# A minibinder against a Syntrophomonas DUF1659 protein

The target is a DUF1659 domain-containing protein from Syntrophomonas, possibly one domain of a longer chain. Its site combines a largely nonpolar helix face with neighbouring strands and loops. All structures and binding effects here are computed, and none is measured.

Target sequence: MAVTTTSLSSDLVLVMDAGTGASGQPLSKNRIFKNVKTSATNEDVYAVAQTLVGLQSKTNNAIQRRDIVELEEE

Starting binder, 90 residues: EEEEEEEEENSGLLAIKIAEKFMKKIKRKFKTAFRKKSKSVFTAEAYETIKENLAEEAEEQLEEKGKKGKIFKKILKKLLENFFEAIFES

Computed backbone of the complex, before any changes:
């Protein structure tokens, strides 16, 4: 049985530090950049993300790529 | 009322200066190597999201300083729109 994968969407997420909550828990704020090309390499996405981080005032905690794929039996 | 009007005029002039400073920073980050890489990463539709996110971030930075960012955001969005149109069409 062969399963094919079709890429549906990719989003870039900058997880930025948003300070501390009332209970002392760390807070974060996500900057989401939609409509990343599904064919883009992680290397290129990361490099572009770092450039965008440089325009933010807050500390970057993580760079995430959120992909949605469709699985289908051939 | 009159203080609000005078402050609004001063905010407009300051907003233009701040928007142009922010735009210079963006242009420096978006040099040729980044432009090529960003075209391989982003669809044409993504540039609208990038514009909104950059304008929102800049407005938040201004608001953290206790200033109203509404005029600044409008100016920056227009500057970004023109800039991205030039990049996207090339």
């Amino acid at each position: 049985m062969a399963v094919t994968t079709t890429s549906l969407s990719s989003d870039l997420v900058l997880v930025m530090d948003a300070g501390t909550g009332a209970s002392g828990q760390p807070l974060s704020k996500n900057r989401i950049f939609k409509n990343v090309k599904t064919s883009a390499t992680n290397e290129d996405v990361y490099a572009v993300a770092q450039t965008l981080v440089g325009l933010q005032s807050k500390t970057n905690n993580a760079i995430q790529r959120r992909d949605i794929v469709e699985l289908e039996e051939e | 009322e009159e203080e609000e009007e005078e402050e609004e005029e001063n905010s407009g002039l300051l907003a233009i200066k701040i928007a142009e400073k922010f735009m210079k920073k963006i242009k420096r980050k978006f040099k040729t190597a980044f432009r090529k890489k960003s075209k391989s990463v982003f669809t044409a539709e993504a540039y609208e999201t990038i514009k909104e996110n950059l304008a929102e971030e800049a407005e938040e930075q201004l608001e953290e300083k206790g200033k109203k960012g509404k005029i600044f955001k409008k100016i920056l969005k227009k500057l970004l729109e023109n800039f991205f149109e030039a990049i996207f069409e090339s």

The binder meets the site with helix 1, helix 2 and the loop between them. Each trial makes replacements in the best design so far and is compared with it.

## The binder loop and its flanks

Trial 1 combines p.Phe42Asn, p.Thr43Val, p.Glu45Asp and p.Glu56Asp, and ranks far lower. The model cannot place the variant reliably. Binder Phe42 normally lies against target Phe33, Val36, Val48 and Leu52, a greasy patch that probably suits a small polar asparagine poorly, though no replacement is isolated.

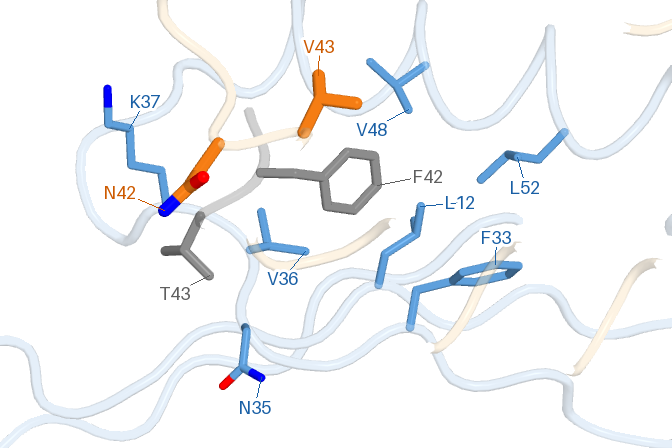
Binder p.Phe42Asn and p.Thr43Val near target Phe33, Asn35, Val48 and Leu52, with old side chains gray, new ones orange and target residues blue. In every panel, a dashed line is a polar contact in that particular model; the text follows the consensus of the predictions, so the two can differ.

In trial 2, p.Ser40Glu, p.Glu45His, p.Thr49Lys and p.Glu56Asn are predicted to weaken binding. Binder position 40 loses its hydrogen bond to target Asp44 and brings a like charge near it. Lys49 only grazes target Phe33, Asn56 gives up the salt bridge to target Arg31, and His45 still touches target Asn35. Any of the losses could contribute.

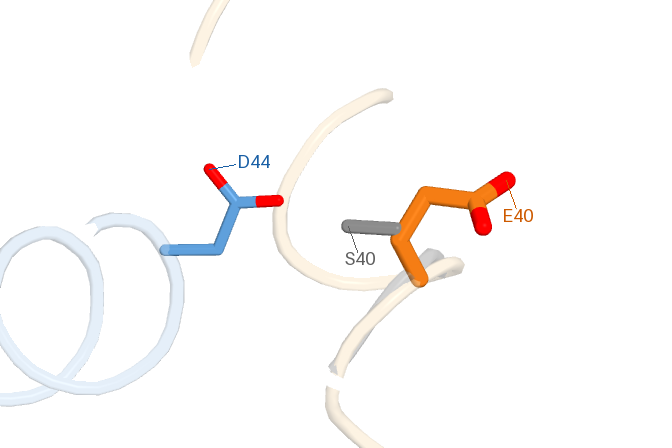
Binder p.Ser40Glu beside target Asp44.

With p.Thr43Glu and p.Glu56Asp in trial 3, the modelled interaction gets stronger, and both are carried forward. Binder Glu43 keeps the backbone pairing with target Asn35 and lies against target Lys37, whose charge may favor it. The shorter Asp56 loses the salt bridge to target Arg31, however, and the contacts do not explain the gain.

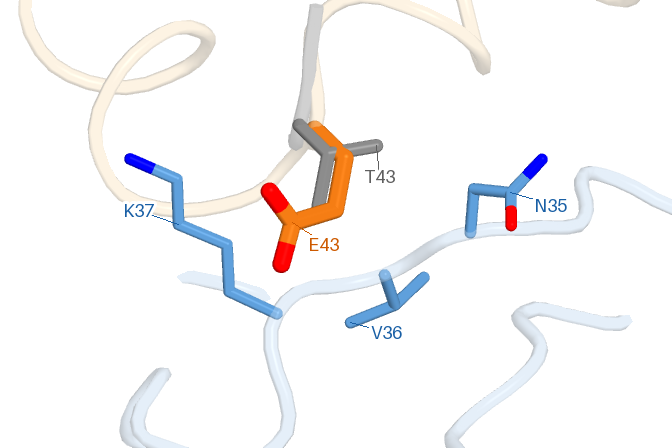
Binder p.Thr43Glu with target Asn35, Val36 and Lys37.

Trial 4 makes p.Ser40Lys alone, and predicted affinity hardly moves, so it is not kept. The lysine turns a glancing contact into a salt bridge with target Asp44, while binder Phe42 loses touch with target Leu52. Binder Lys37 already pairs with that aspartate, so another partner may add little.

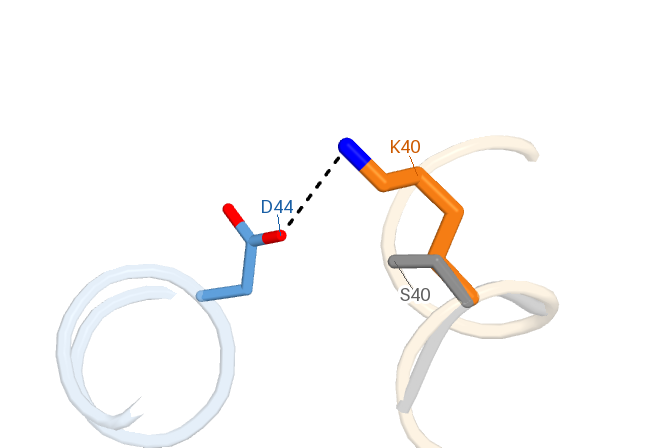
Binder p.Ser40Lys beside target Asp44.

After p.Val41His, p.Ala46Gln, p.Glu57Lys and p.Gln61Leu in trial 5, the design is much less likely to bind, by the model. No dependable complex emerges. Binder Glu57 had paired with target Arg31, which lysine would be expected to repel, and leucine cannot make Gln61's hydrogen bond to the target Leu55 backbone. Histidine also adds polarity where binder Val41 met target Val45 and Val48.

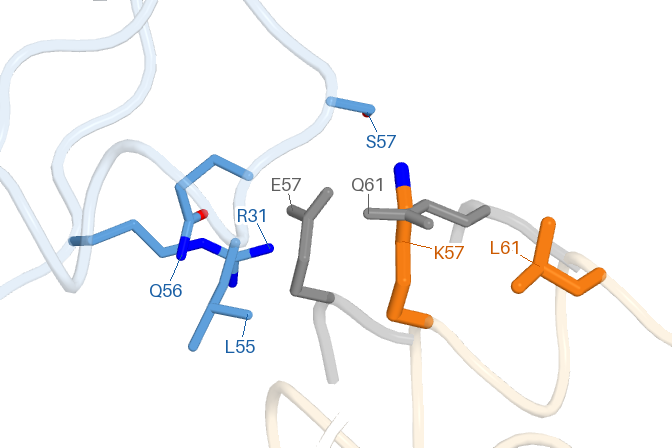
Binder p.Glu57Lys and p.Gln61Leu, overlaid on the earlier pose, with target Arg31, Leu55, Gln56 and Ser57.

Trial 6 brings p.Lys37Tyr, p.Ser38Lys, p.Phe42Tyr and p.Glu43Ile, and predicted affinity is far lower. The binder's placement is uncertain. Losing binder Lys37's salt bridge to target Asp44 and putting a hydroxyl into the nonpolar patch around binder position 42 are both plausible causes.

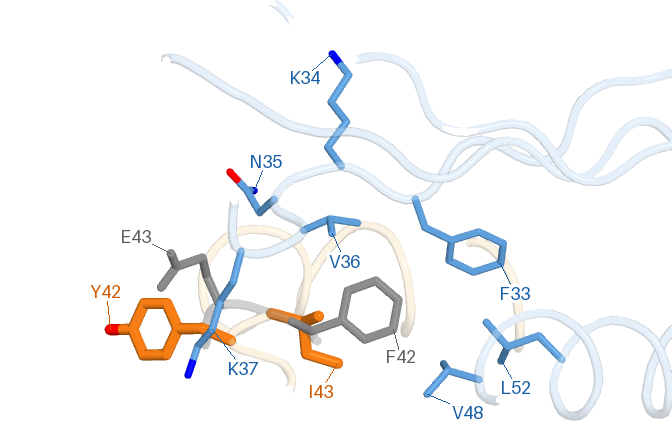
Binder p.Phe42Tyr and p.Glu43Ile, overlaid on the earlier pose, near target Phe33, Asn35, Val48 and Leu52.

## Helix 1 and neighbouring contacts

Trial 7 pairs p.Ile26Val with p.Thr49Asn and ranks about level, so neither is retained. Binder Val26 touches target Leu55 as isoleucine did. Asn49 reaches target Phe33 and hydrogen bonds to the Lys34 backbone, where threonine only brushed the surface, but the pair brings no net benefit.

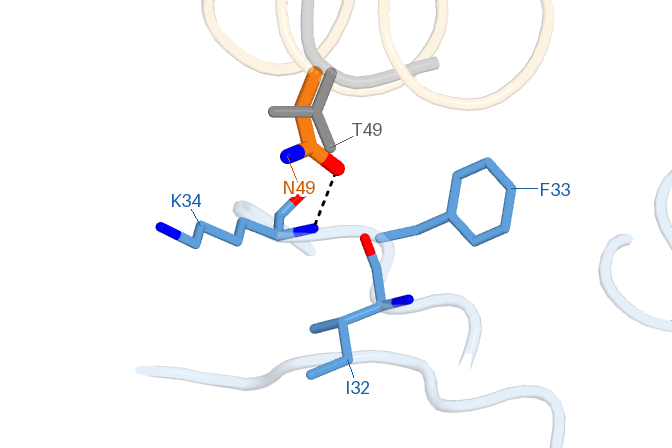
Binder p.Thr49Asn with target Ile32, Phe33 and Lys34.

The modelled interaction gets much weaker with p.Val41Tyr and p.Glu43Phe in trial 8. Binder positions 41 and 43 lose their backbone hydrogen bonds to target Lys37 and Asn35. Phe43 moves onto target Val45 and Val48, previously met by binder Val41, and the salt bridge to target Asp44 disappears. The large rings appear to pull this segment out of register.

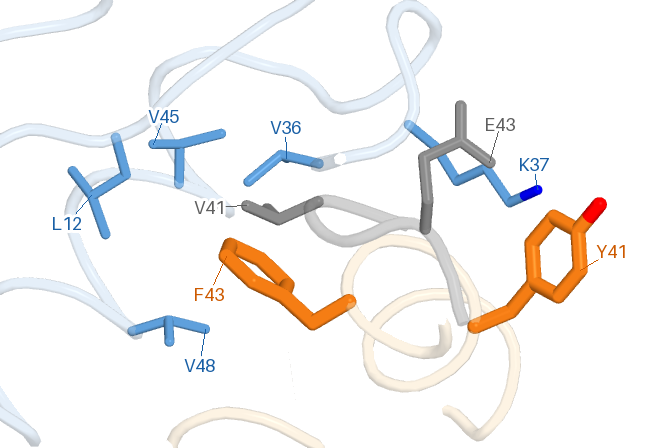
Binder p.Val41Tyr and p.Glu43Phe, with the old binder overlaid on the new pose, near target Val36, Lys37, Val45 and Val48.

In trial 9, p.Ile26Val alone is predicted to strengthen binding and joins the best design so far. Valine still meets target Leu55, while binder Phe30 gains target Thr51 and Leu52, and binder Phe34 gains target Ala47. The smaller side chain may let helix 1 settle closer, although trial 7 showed no gain when p.Thr49Asn accompanied it.

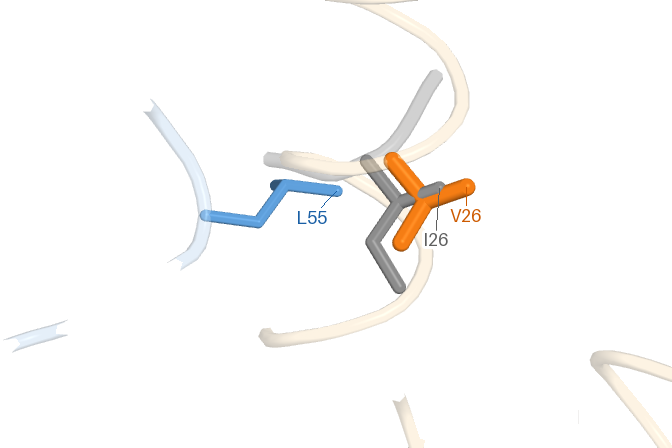
Binder p.Ile26Val against target Leu55.

Trial 10 tries p.Lys29Ile, which ranks lower. Binder position 29 trades target Gly54 for Thr51 and keeps Leu55. Binder Phe30 loses target Thr51 and binder Phe34 loses target Ala47, suggesting that the branched side chain fits poorly among these particular neighbours.

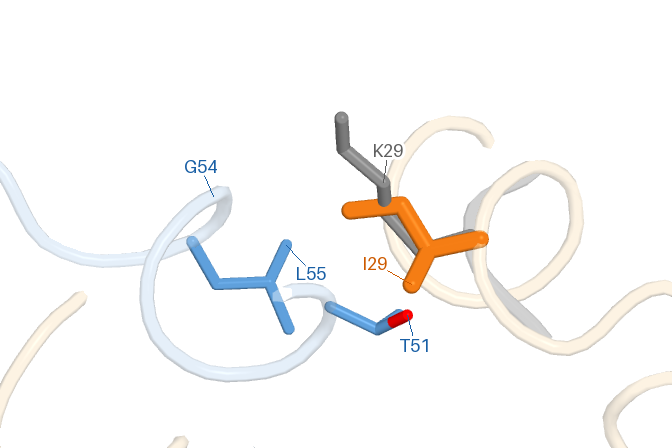
Binder p.Lys29Ile with target Thr51, Gly54 and Leu55.

Predicted affinity is lower with p.Ala33Thr and p.Glu43Pro in trial 11. Binder Thr33, like alanine, makes no lasting target contact. Pro43 stays against target Asn35 and Lys37 but loses the backbone hydrogen bond to Asn35. Proline has no amide hydrogen to donate, making it the likelier cause.

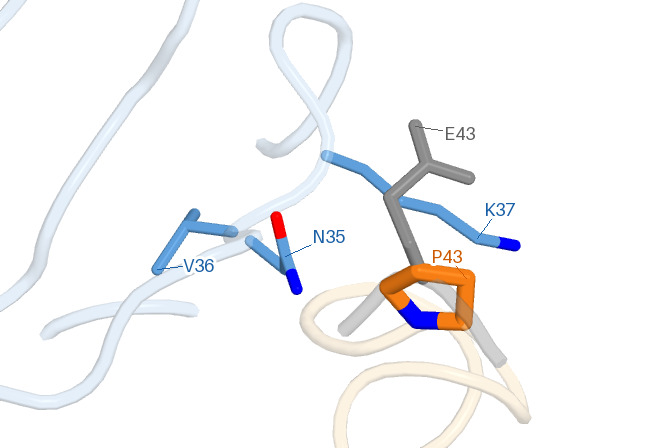
Binder p.Glu43Pro with target Asn35, Val36 and Lys37.

Trial 12 introduces p.Phe22Trp, p.Ser40Trp, p.Val41Trp and p.Ile50Val, and ranks far lower. The model settles on no trustworthy arrangement. Tryptophan may be too bulky for binder Val41's place against the target helix, and shortening binder Ile50 could loosen its contact with target Phe33.

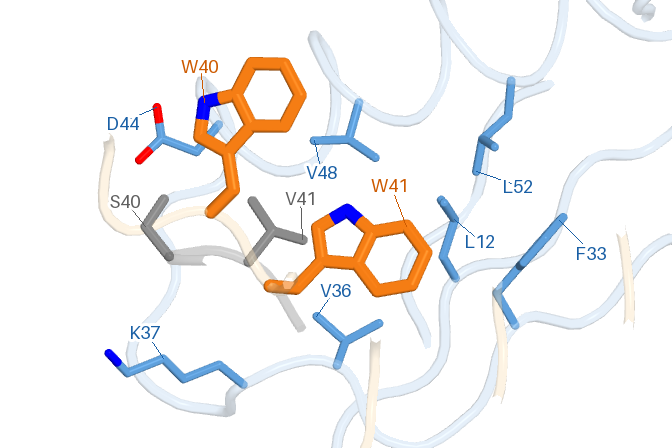
Binder p.Val41Trp and p.Ser40Trp near target Val36, Lys37, Asp44 and Val48.

Together, p.Lys29Ile and p.Lys37Leu make the modelled interaction weaker in trial 13. Binder Leu37 touches target Asp44, Ala47 and Val48 but cannot form the salt bridge. Ile29 again meets target Thr51, while binder Val26 and Phe30 lose helix contacts. Since p.Lys29Ile alone also ranks lower, the cost of the lost charge is unclear.

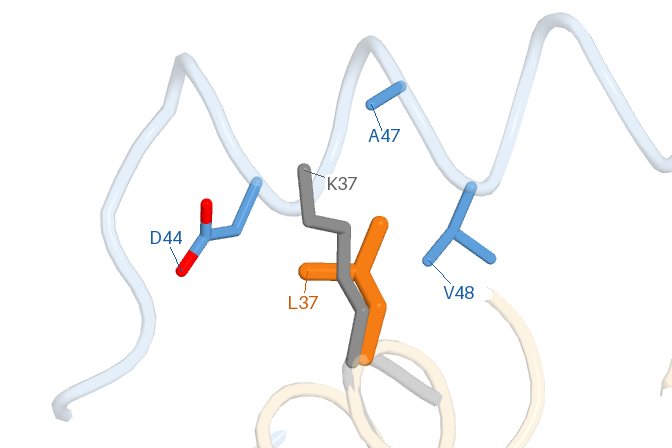
Binder p.Lys37Leu with target Asp44, Ala47 and Val48.

## The target's strand edge and helix face

Trial 14 combines p.Ser40Lys, p.Thr49Asn, p.Asp56Glu and p.Glu85Val, leaving predicted affinity about the same, and none is kept. Binder Lys40 and Glu56 form salt bridges with target Asp44 and Arg31. Asn49 shifts a hydrogen bond from the target Ile32 backbone to that of Lys34, and Val85 stays off the interface. Extra charge pairs again bring no net gain.

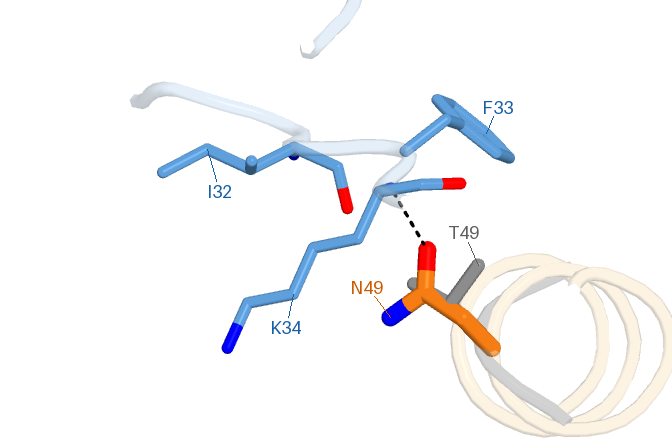
Binder p.Thr49Asn beside target Ile32, Phe33 and Lys34.

In trial 15, p.Phe42Glu and p.Ala46Val make the design far less likely to bind, by the model. No reliable pose remains. Binder Ala46 only skimmed target Lys34 and Asn35, so the likelier problem is a carboxylate replacing the ring against target Phe33, Val36 and Val48.

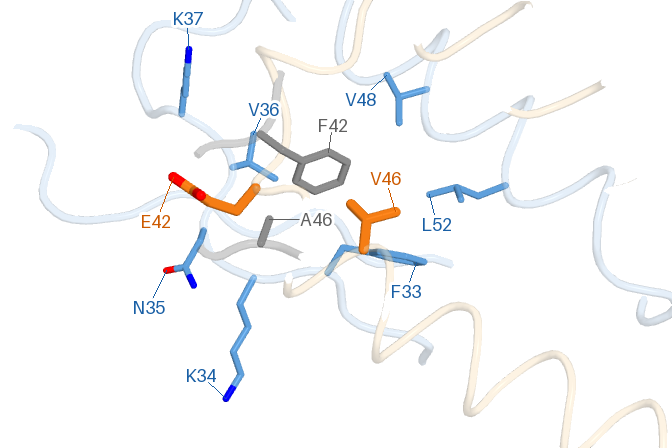
Binder p.Phe42Glu and p.Ala46Val near target Phe33, Asn35, Val36 and Val48.

Trial 16 makes p.Lys29Ile, p.Phe30Leu, p.Ala33Thr and p.Thr49Asn, and ranks higher, so all are carried forward. Binder Ile29 and Leu30 both meet target Thr51 and Leu55, Thr33 now reaches target Ala47 and Thr51, and Phe34 gains target Leu52. Asn49 hydrogen bonds to the target Lys34 backbone. The smaller Leu30 may make room for Ile29 and Thr33, which earlier appeared in lower-ranked designs, but it is never tested alone.

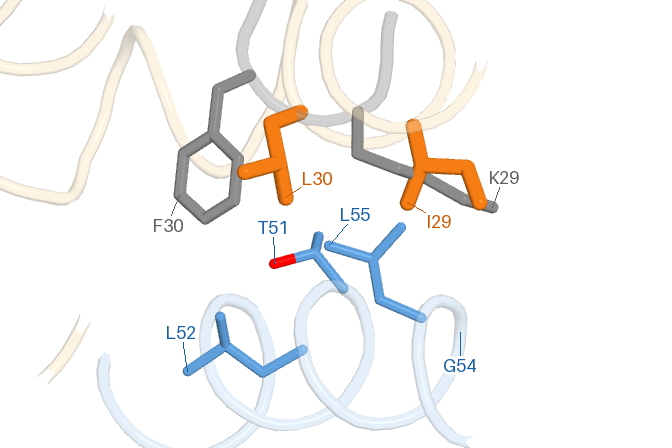
Binder p.Lys29Ile and p.Phe30Leu with target Thr51, Leu52, Gly54 and Leu55.

The modelled interaction is essentially unchanged by p.Lys25Arg and p.Ser40Lys in trial 17, and both are dropped. Binder Arg25 keeps contact with target Leu55 and adds a hydrogen bond to the Gly54 backbone, while Lys40 again pairs with target Asp44. These bonds may do little more than replace interactions with water.

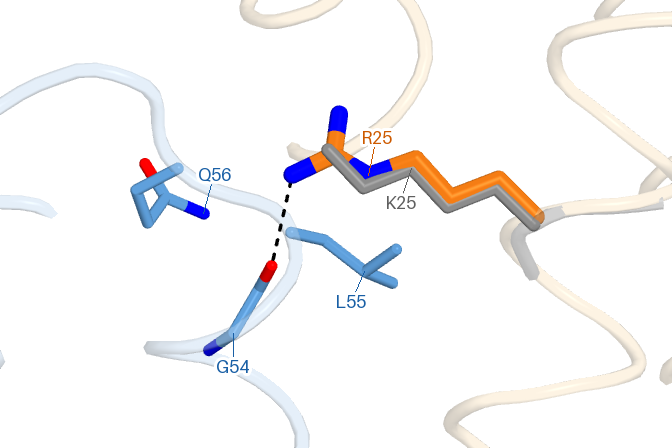
Binder p.Lys25Arg with target Gly54, Leu55 and Gln56.

In trial 18, p.Phe42His and p.Glu64Arg are predicted to weaken binding greatly. The complex cannot be modelled with confidence. Histidine keeps a ring at binder position 42 but is smaller and more polar. Arginine puts a positive charge where binder Glu64 paired with target Lys58. Either could be responsible.

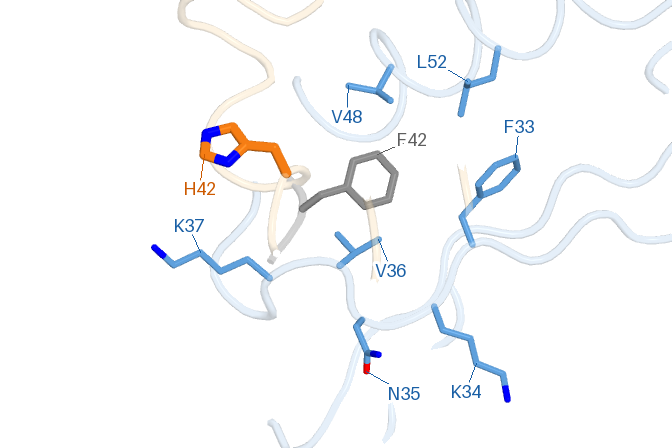
Binder p.Phe42His near target Phe33, Val36, Val48 and Leu52.

## The whole interface

The best design is that of trial 16, which ranks far higher than the start and has a confidently predicted interface. It carries p.Ile26Val, p.Lys29Ile, p.Phe30Leu, p.Ala33Thr, p.Thr43Glu, p.Thr49Asn and p.Glu56Asp.

Final sequence: EEEEEEEEENSGLLAIKIAEKFMKKVKRILKTTFRKKSKSVFEAEAYENIKENLADEAEEQLEEKGKKGKIFKKILKKLLENFFEAIFES

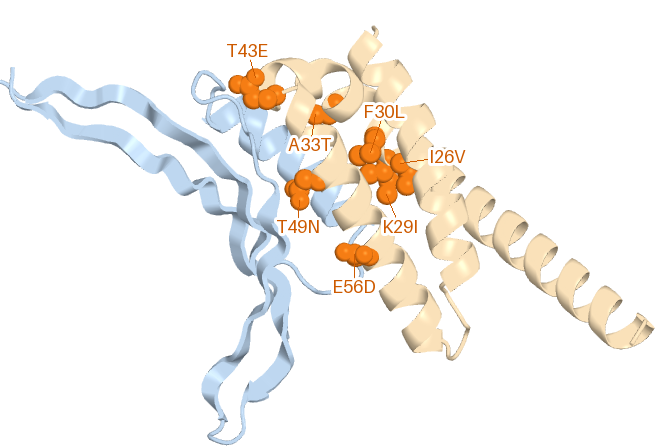
The final complex, with the target pale blue, the binder pale orange and side chains that differ from the start as orange spheres.

The predictions favor phenylalanine at binder position 42, against target Phe33, Val36, Val48 and Leu52, and a compact valine at 41. Every variant altering either ranks far lower, though always with other replacements present. Binder positions 41 and 43 appear to need backbone pairing with target Lys37 and Asn35, which argues against large rings there or proline at 43.

Against target Ala47, Thr51 and Leu55, the model prefers moderately sized, mostly nonpolar side chains that fit together: binder Val26, Ile29, Leu30 and Thr33, backed by Phe34. Ile29 is disfavored when introduced alone beside Phe30.

Around this core, the favored designs keep binder Lys37 opposite target Asp44, and binder Glu57, Glu60 and Glu64 facing target Arg31, Lys29 and Lys58. Variants that reverse or remove the charge at 37, 57 or 64 rank lower, again in combination, while added salt bridges from binder positions 40 and 56 bring no predicted gain.